# Side-chain replacements in a nanobody against a Paralvinella palmiformis CS domain-containing protein

The starting design is a nanobody modelled against several strands and adjoining loops of a CS domain-containing protein from Paralvinella palmiformis.

Target: MAEGSLSDGRFPPEIVVSDDDPSRGYFTIIMTIPKMRVKSSWKGVKRIIEVENGKQKIDINNESVSVHIQIQDDGKTMTYSYVKKLPEDVIPIKCDFKLKKEQVRLTLRKKENNSWGQHSSHFMKRS

Starting nanobody: EVQLVESGGGLVQPGGSLRLSCAASGRITSNSMMGWYRQAPGKGRELVAGIFLRSDGTGYADSVKGRFTISRDNAKNTLYLQMNSLRPEDTAVYYCAFEILTDDGDYGGEPDYWGQGTLVTVSS

This is the structural model for those sequences.
Amino acid sequence: MAEGSLSDGRFPPEIVVSDDDPSRGYFTIIMTIPKMRVKSSWKGVKRIIEVENGKQKIDINNESVSVHIQIQDDGKTMTYSYVKKLPEDVIPIKCDFKLKKEQVRLTLRKKENNSWGQHSSHFMKRS
Amino acid sequence: EVQLVESGGGLVQPGGSLRLSCAASGRITSNSMMGWYRQAPGKGRELVAGIFLRSDGTGYADSVKGRFTISRDNAKNTLYLQMNSLRPEDTAVYYCAFEILTDDGDYGGEPDYWGQGTLVTVSS
């Protein structure tokens, strides 16, 4: 429901996926977000990386992922959206995301250690 | 090419206060982190308080939150740690540290530069 206002964004121009070590059961999605800058912030004494020139909303639940990034650059606002239903469940508390300059990385812990290689097109295309 | 000199350590009774200073010199870049670490006898160094120079964002270890305050004076390139309500477990050598950050948002590793340390002893 609230996602509707953010779903109008552009699809990230580059997506790379990796079905990492199957014995650990992780799947990695890396997306390019042009002109996204990042900053360090504190969580206690731990440092975290956040979007500097905009807003981020990243949600990982057991059956879907959504990434909404709004960028302010040179007076222009650009919105990027990446929303995908997962082919199988993940374990959200074992999933993670990390940001760096122009990049969002999702690391998904698959609930079952099945290969997702056959789903690469699903993750790399808008639909 | 950054030098850090701490001062202000000493002996204090429990419940007392101290203010540590760290004079920084050399090439101080704005995309950097400065922090206070401490090392108690027989233990590793731990970050107690940190500050990002660009944003002035501050972070504290749970053990000192509400009692310690990190701050800086940009005109003098000096970092401070105000330490209130001191406890015997705060006894340690306190180190000023400086870490150069990158624009690509890499998570911090270890500081690039360290001071010589200043001893704080809180007598029980």
């Amino acid at each position: 429901m609230a996602e509707g206002s953010l779903s109008d964004g552009r699809f990230p121009p580059e997506i790379v996926v990796s079905d990492d070590d199957p014995s650990r059961g992780y799947f990695t999605i890396i997306m390019t977000i042009p002109k996204m800058r990042v900053k360090s912030s504190w969580k206690g004494v731990k440092r975290i990386i956040e979007v500097e020139n905009g807003k981020q909303k990243i949600d990982i639940n057991n059956e879907s992922v959504s990434v909404h990034i709004q960028i302010q650059d040179d007076g222009k606002t650009m919105t990027y959206s990446y929303v995908k239903k997962l082919p199988e469940d993940v374990i959200p508390i074992k999933c993670d995301f990390k940001l760096k300059k122009e990049q969002v990385r999702l690391t998904l812990r698959k609930k079952e250690n099945n290969s997702w290689g056959q789903h690469s097109s699903h993750f790399m295309k808008r639909s | 090419e950054v030098q850090l000199v701490e001062s202000g350590g000493g002996l204090v009774q429990p419940g007392g206060s101290l203010r540590l200073s760290c004079a920084a010199s050399g090439r101080i870049t704005s995309n950097s982190m400065m922090g206070w670490y401490r090392q108690a006898p027989g233990k590793g160094r731990e970050l107690v308080a940190g500050i990002f120079l660009r944003s002035d964002g501050t972070g504290y270890a749970d053990s000192v939150k509400g009692r310690f305050t990190i701050s800086r004076d940009n005109a003098k390139n000096t970092l401070y740690l105000q330490m209130n309500s001191l406890r015997p477990e705060d006894t340690a050598v306190y180190y000023c540290a400086f870490e150069i950050l990158t624009d690509d948002g890499d998570y911090g590793g270890e500081p690039d530069y360290w001071g010589q340390g200043t001893l704080v002893t809180v007598s029980s």

Numbering is sequential along each chain, and residues are the binder's unless marked as the target's. Met33 in CDR1, framework Leu47 and Phe52 in CDR2 gather around target Trp42. Arg54 forms a salt bridge with target Glu52. In CDR3, Glu99 pairs with target Arg47, and Tyr107 rests against target Ile49 and Lys98. All structures and changes in binding described here are predictions, not measurements.

Trial 1. T58S/D106E leaves predicted binding about the same. Ser58 grazes target Trp42 as threonine did, and Glu106 gives up only marginal contact with target Ile49 and Lys100. Tyr107 picks up packing against target Arg47, but the starting design remains the running best.

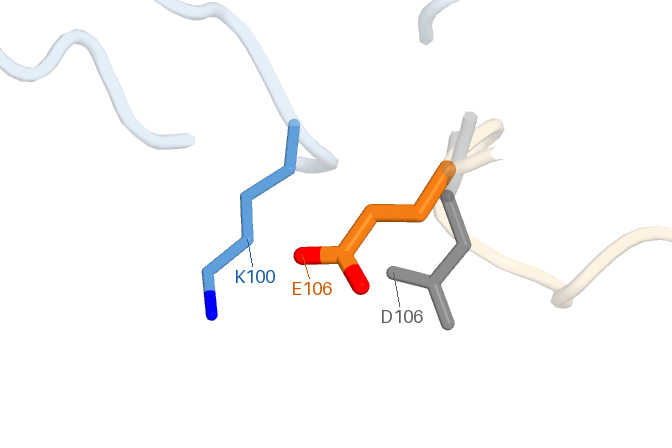
D106E is shown with target Lys100, the old side chain in gray, the new in orange and the target in blue. These views use one predicted model apiece and draw its polar contacts as dashes; the text goes by what most predictions agree on, which may be fewer bonds.

Trial 2. D103E/Y107I is computed to be neutral and is set aside. Ile107 trades target Lys98 for target Arg47 and Ile48, adding a backbone hydrogen bond to that arginine, while position 103 loses its faint contacts. These exchanges may roughly cancel.

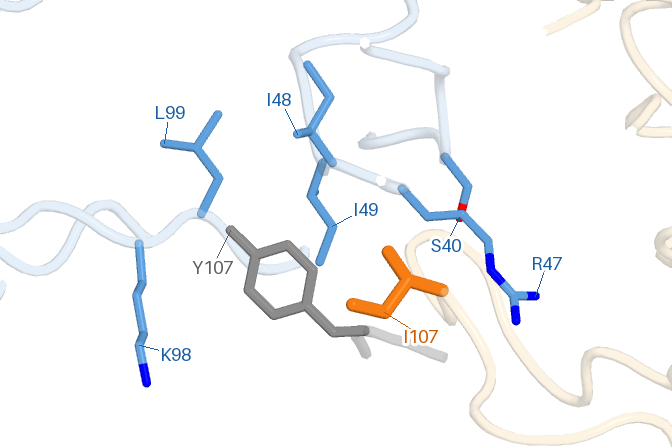
Y107I is shown with target Arg47, Ile48, Ile49 and Lys98.

Trial 3. S55L/G105E is predicted to strengthen binding and is carried forward. Both positions previously made little or no contact. Leu55 now lies against target Lys39 and Glu105 against target Lys100. Lysine's long hydrocarbon stem offers a packing surface that longer side chains can plausibly reach.

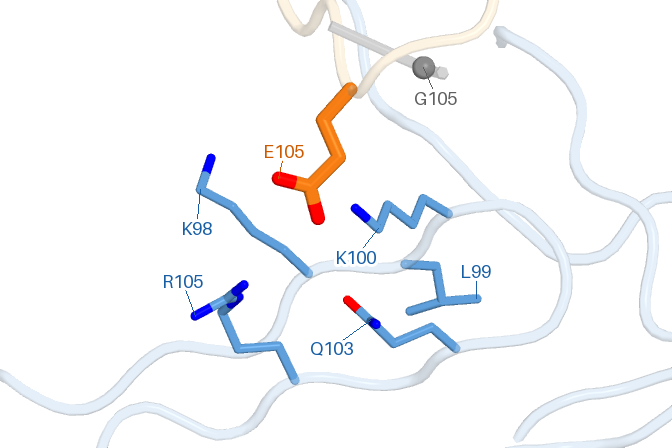
G105E is shown with target Lys98 and Lys100, the old binder laid onto the new pose.

Trial 4. G50V/G57V/E105W/Y107F brings a large predicted loss. The variant cannot be placed reliably, so its contacts are unknown. Valines may crowd target Trp42 where the glycines sat, and phenylalanine lacks the hydroxyl with which Tyr107 probably bonds to the backbone of target Leu99 in the running best.

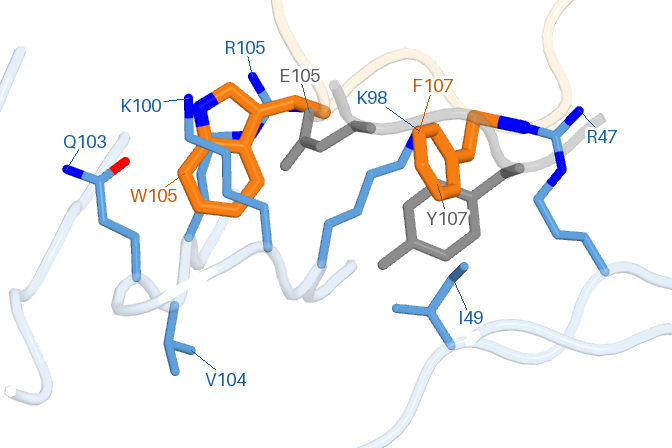
E105W/Y107F is shown with target Ile49, Lys98 and Lys100.

Trial 5. With F52L/L101H/Y107L, the modelled interface deteriorates. Leu52 falls short of target Arg47, which the phenyl ring reached, and His101 makes no lasting contact. Leu107 gains target Arg47 but loses target Lys98 and the hydrogen bond to target Leu99. Leu55 also leaves target Lys39.

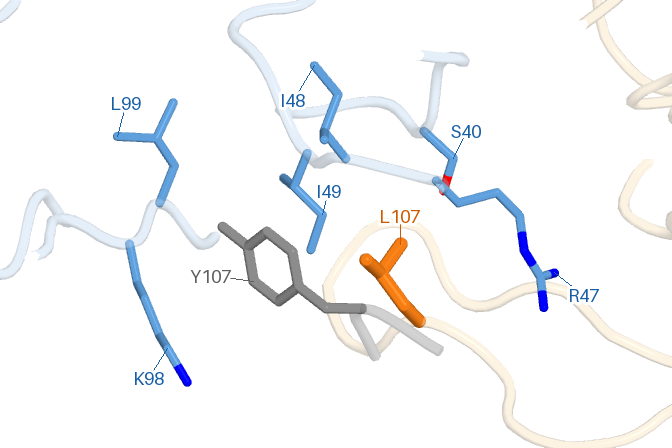
Y107L is shown with target Arg47, Ile49, Lys98 and Leu99.

Trial 6. The L101G/E105H/G109R variant is predicted to bind more weakly. No dependable pose emerges to explain this. Gly109 had a backbone hydrogen bond to target Arg47, and an arginine here might be repelled by that residue.

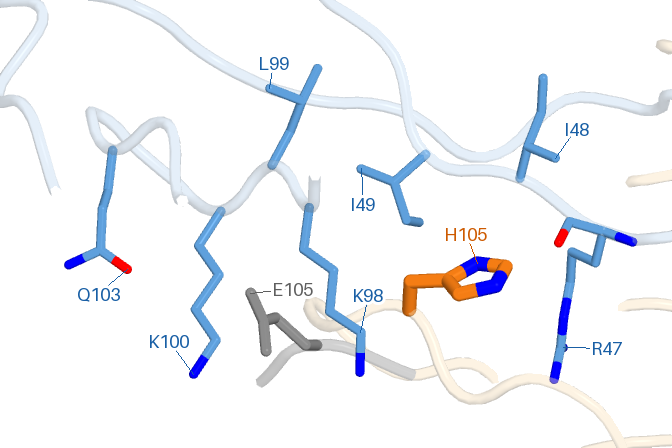
E105H is shown with target Lys98, Leu99 and Lys100.

Trial 7. G108V/G109L yields a predicted gain and becomes the running best. Leu109 replaces glycine's backbone hydrogen bond with packing against target Trp42 and Arg47, whereas Val108 has no stable partner. Target Arg47 also gains packing from Leu101 and a backbone hydrogen bond from Thr102, which together with Leu109 may outweigh its lost salt bridge to Glu99.

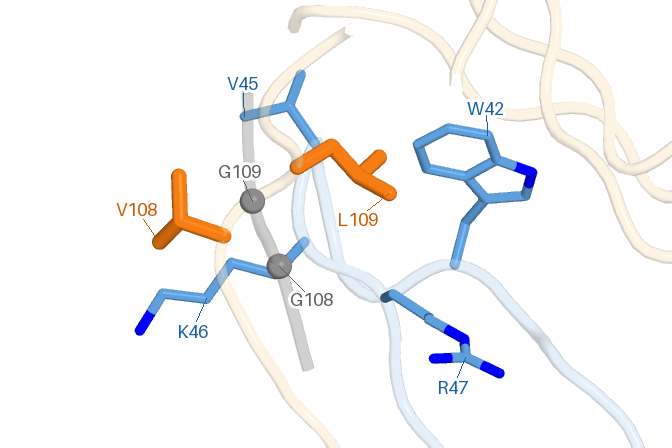
G108V/G109L is shown with target Trp42, Lys46 and Arg47, the old binder laid onto the new pose.

Trial 8. L101R/T102N is computed to be strongly unfavorable. Both original residues engaged target Arg47, and the variant has no trustworthy placement. Exchanging leucine for a positive charge beside that arginine is one possible cause.

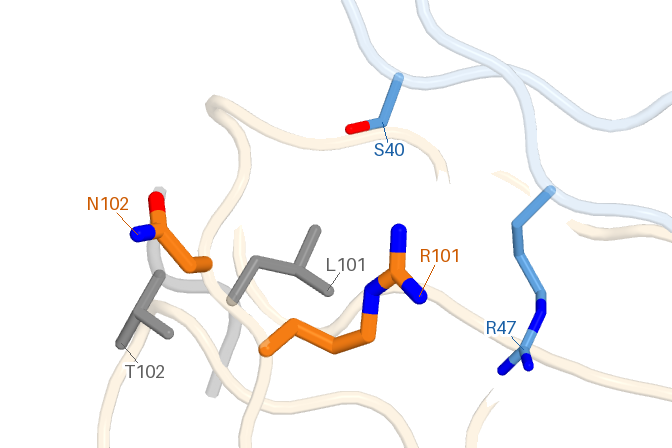
L101R/T102N is shown with target Ser40 and Arg47.

Trial 9. With G57S/D103E/Y107G, the modelled interface improves, and all three replacements are kept. Ser57 preserves the backbone hydrogen bond to target Trp42, and Glu103 only brushes target Arg47. Where Tyr107 leaned on that arginine, Gly107 bonds to it backbone to backbone, perhaps because glycine lets the loop approach the strand more closely.

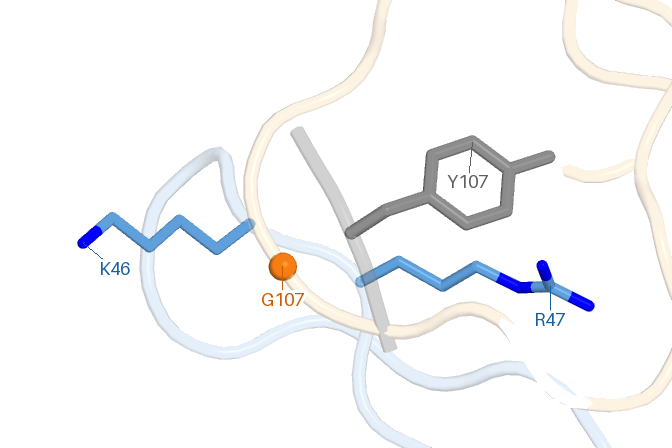
Y107G is shown with target Lys46 and Arg47.

Trial 10. The E99T/T102R/D104L/D106E variant is predicted to bind more tightly and becomes the running best. Leu104 extends its position's packing from target Lys100 to target Lys98. Glu106 gives up aspartate's salt bridge to target Lys98 but keeps target Ile48 and reaches target Ile49, hydrogen bonding to its backbone. Thr99 stays out of contact, and Arg102 retains the backbone bond to target Arg47. Elsewhere, Glu103 gains a salt bridge to target Lys100, while Leu109 leaves target Trp42. No single replacement can be credited.

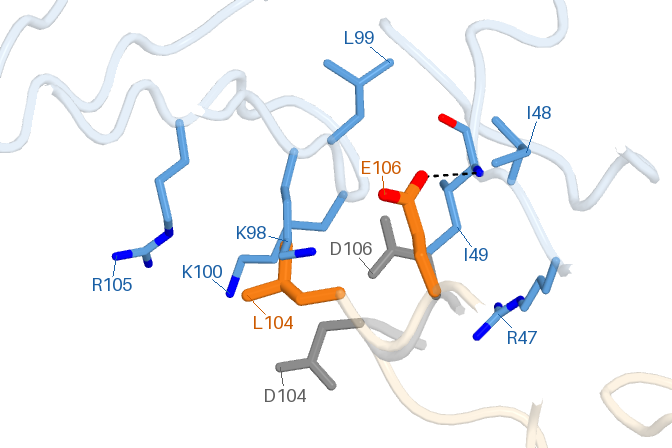
D104L/D106E is shown with target Ile48, Ile49, Lys98 and Lys100.

Trial 11. E106D/G107Y/V108P/L109G is predicted to weaken binding greatly. Asp106 recovers the salt bridge to target Lys98 and takes over the backbone bond to target Arg47 from position 107, but leaves both target isoleucines and approaches the like charge of target Asp96. Pro108 shifts from target Lys46 to target Arg47, which Gly109 no longer touches. The loop appears to sit differently along the strand.

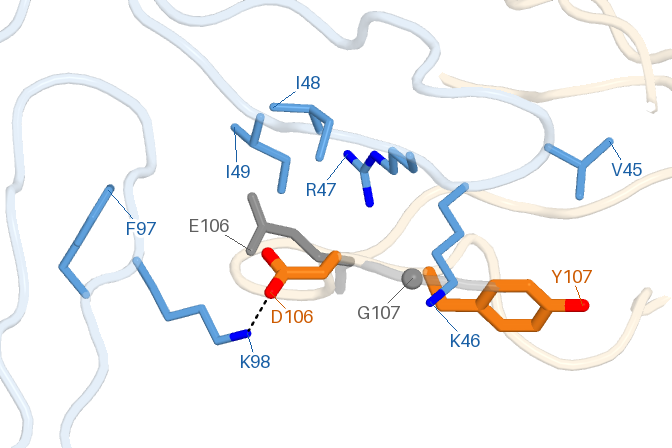
E106D/G107Y is shown with target Arg47, Ile48, Ile49 and Lys98.

Trial 12. I51V/L55Y/E103Y/V108K produces a large predicted loss. Position 51 stays peripheral, and Tyr55 adds a hydrogen bond to the backbone of target Ser40. Tyr103, however, trades the salt bridge with target Lys100 for a backbone bond to target Arg47, and Lys108 leaves target Lys46, possibly through repulsion. Arg54, Arg102 and Leu104 also lose contacts.

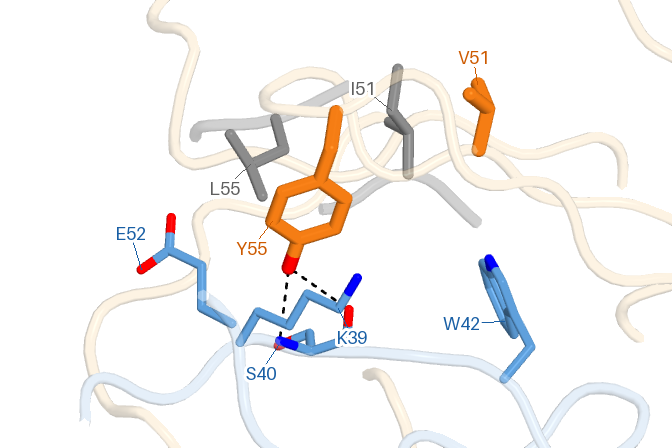
I51V/L55Y is shown with target Lys39, Ser40 and Trp42.

Trial 13. R102Q/E103Q is computed to be unfavorable. Gln102 keeps the backbone bond to target Arg47, but Gln103 loses the salt bridge and packing with target Lys100. Since glutamine is close to glutamate in size, the missing charge is a likely explanation, though the two replacements are not separated.

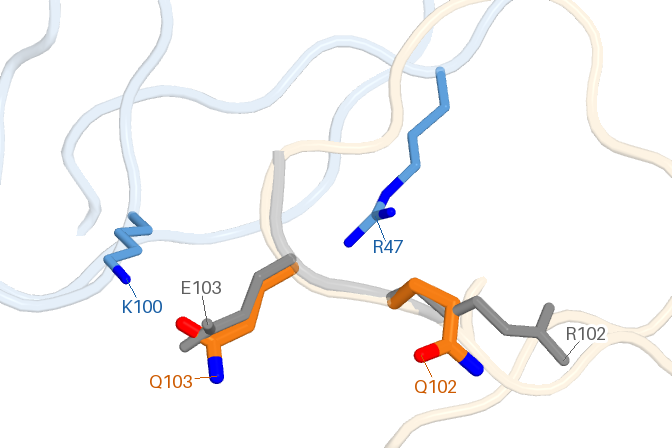
R102Q/E103Q is shown with target Arg47 and Lys100.

Trial 14. The F52V/L101F/V108G variant is predicted to bind far more weakly. Its position on the target is uncertain. Valine probably cannot match the reach of Phe52 across target Ser40, Ser41, Trp42 and Arg47, and glycine removes the side chain that met target Lys46.

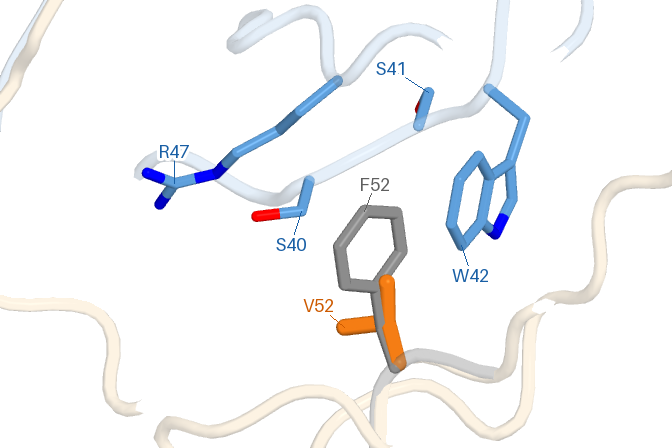
F52V is shown with target Ser40, Ser41, Trp42 and Arg47, the variant laid onto the earlier design's pose.

Trial 15. With L101Y/L109K, the modelled interface deteriorates sharply. Tyr101 still lies against target Arg47, but Lys109 loses leucine's contact with it, as might be expected of two positive side chains. Glu103 also loses its packing against target Lys100.

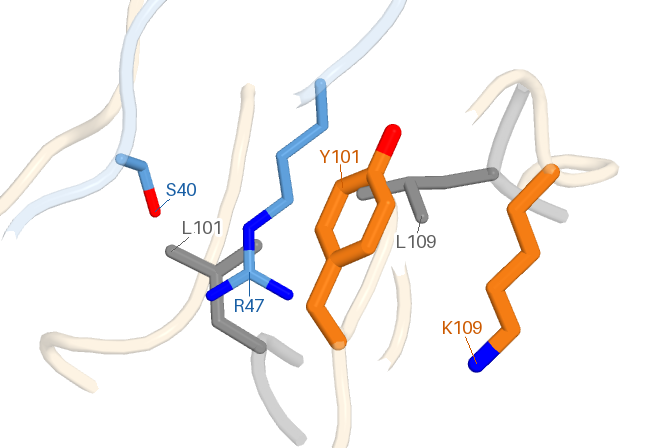
L101Y/L109K is shown with target Ser40 and Arg47.

Trial 16. I51E/F52A/L55F/L101F is computed to be highly unfavorable. Without a reliable pose, the cause can only be inferred. Alanine removes the ring that met target Trp42 and Arg47, and Glu51 puts a charge at a position that usually faces the nanobody's core.

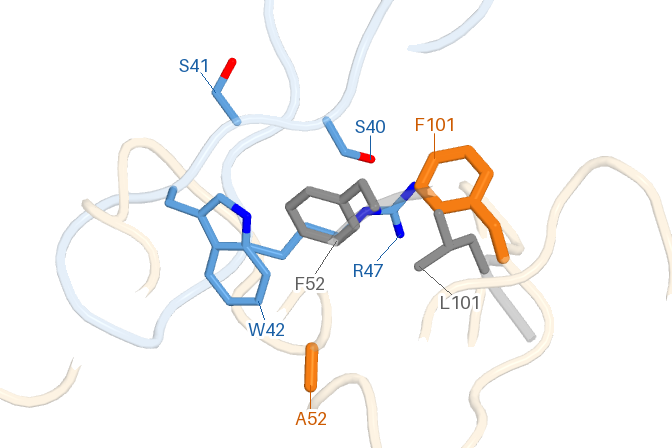
F52A/L101F is shown with target Trp42 and Arg47, the variant laid onto the earlier design's pose.

The overall best is the design from trial 10, which also carries the replacements of trials 3, 7 and 9. Its interface is modelled with confidence, and it is predicted to bind far more tightly than the start.

Final nanobody: EVQLVESGGGLVQPGGSLRLSCAASGRITSNSMMGWYRQAPGKGRELVAGIFLRLDSTGYADSVKGRFTISRDNAKNTLYLQMNSLRPEDTAVYYCAFTILRELEEGVLEPDYWGQGTLVTVSS

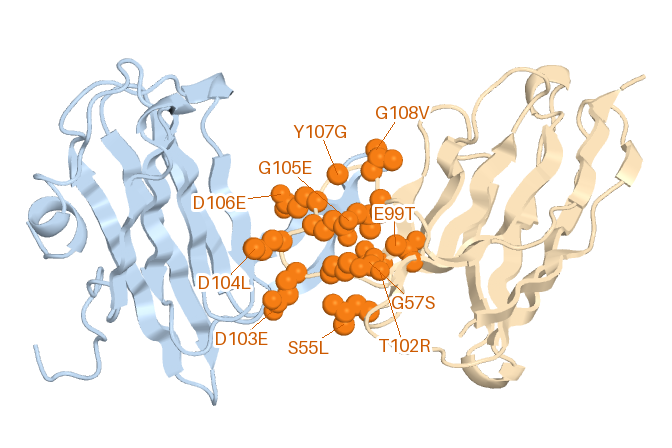
The final complex is shown with the target pale blue, the binder pale orange and the side chains that differ from the start as orange spheres.

The predictions favor a binder that surrounds target Trp42 and Arg47 with nonpolar side chains: Met33 and Leu47 at the tryptophan, Leu101 and Leu109 at the arginine, and aromatic Phe52 spanning both. They also favor backbone hydrogen bonds to these two residues, from a small residue at 57 and from CDR3 positions 102, 105 and 107, the last a glycine. Around this center, aliphatic Leu55, Val108 and Leu104 lie against target lysines, Glu106 reaches target Ile48 and Ile49, and Arg54 and Glu103 form salt bridges with target Glu52 and Lys100, respectively.

The predictions disfavor designs that shrink Phe52, replace Leu101, remove the negative charge at 103, or put positive charge at 101, 108 or 109, near target Lys46 and Arg47. Because every trial combines replacements, these preferences for individual positions remain inferences.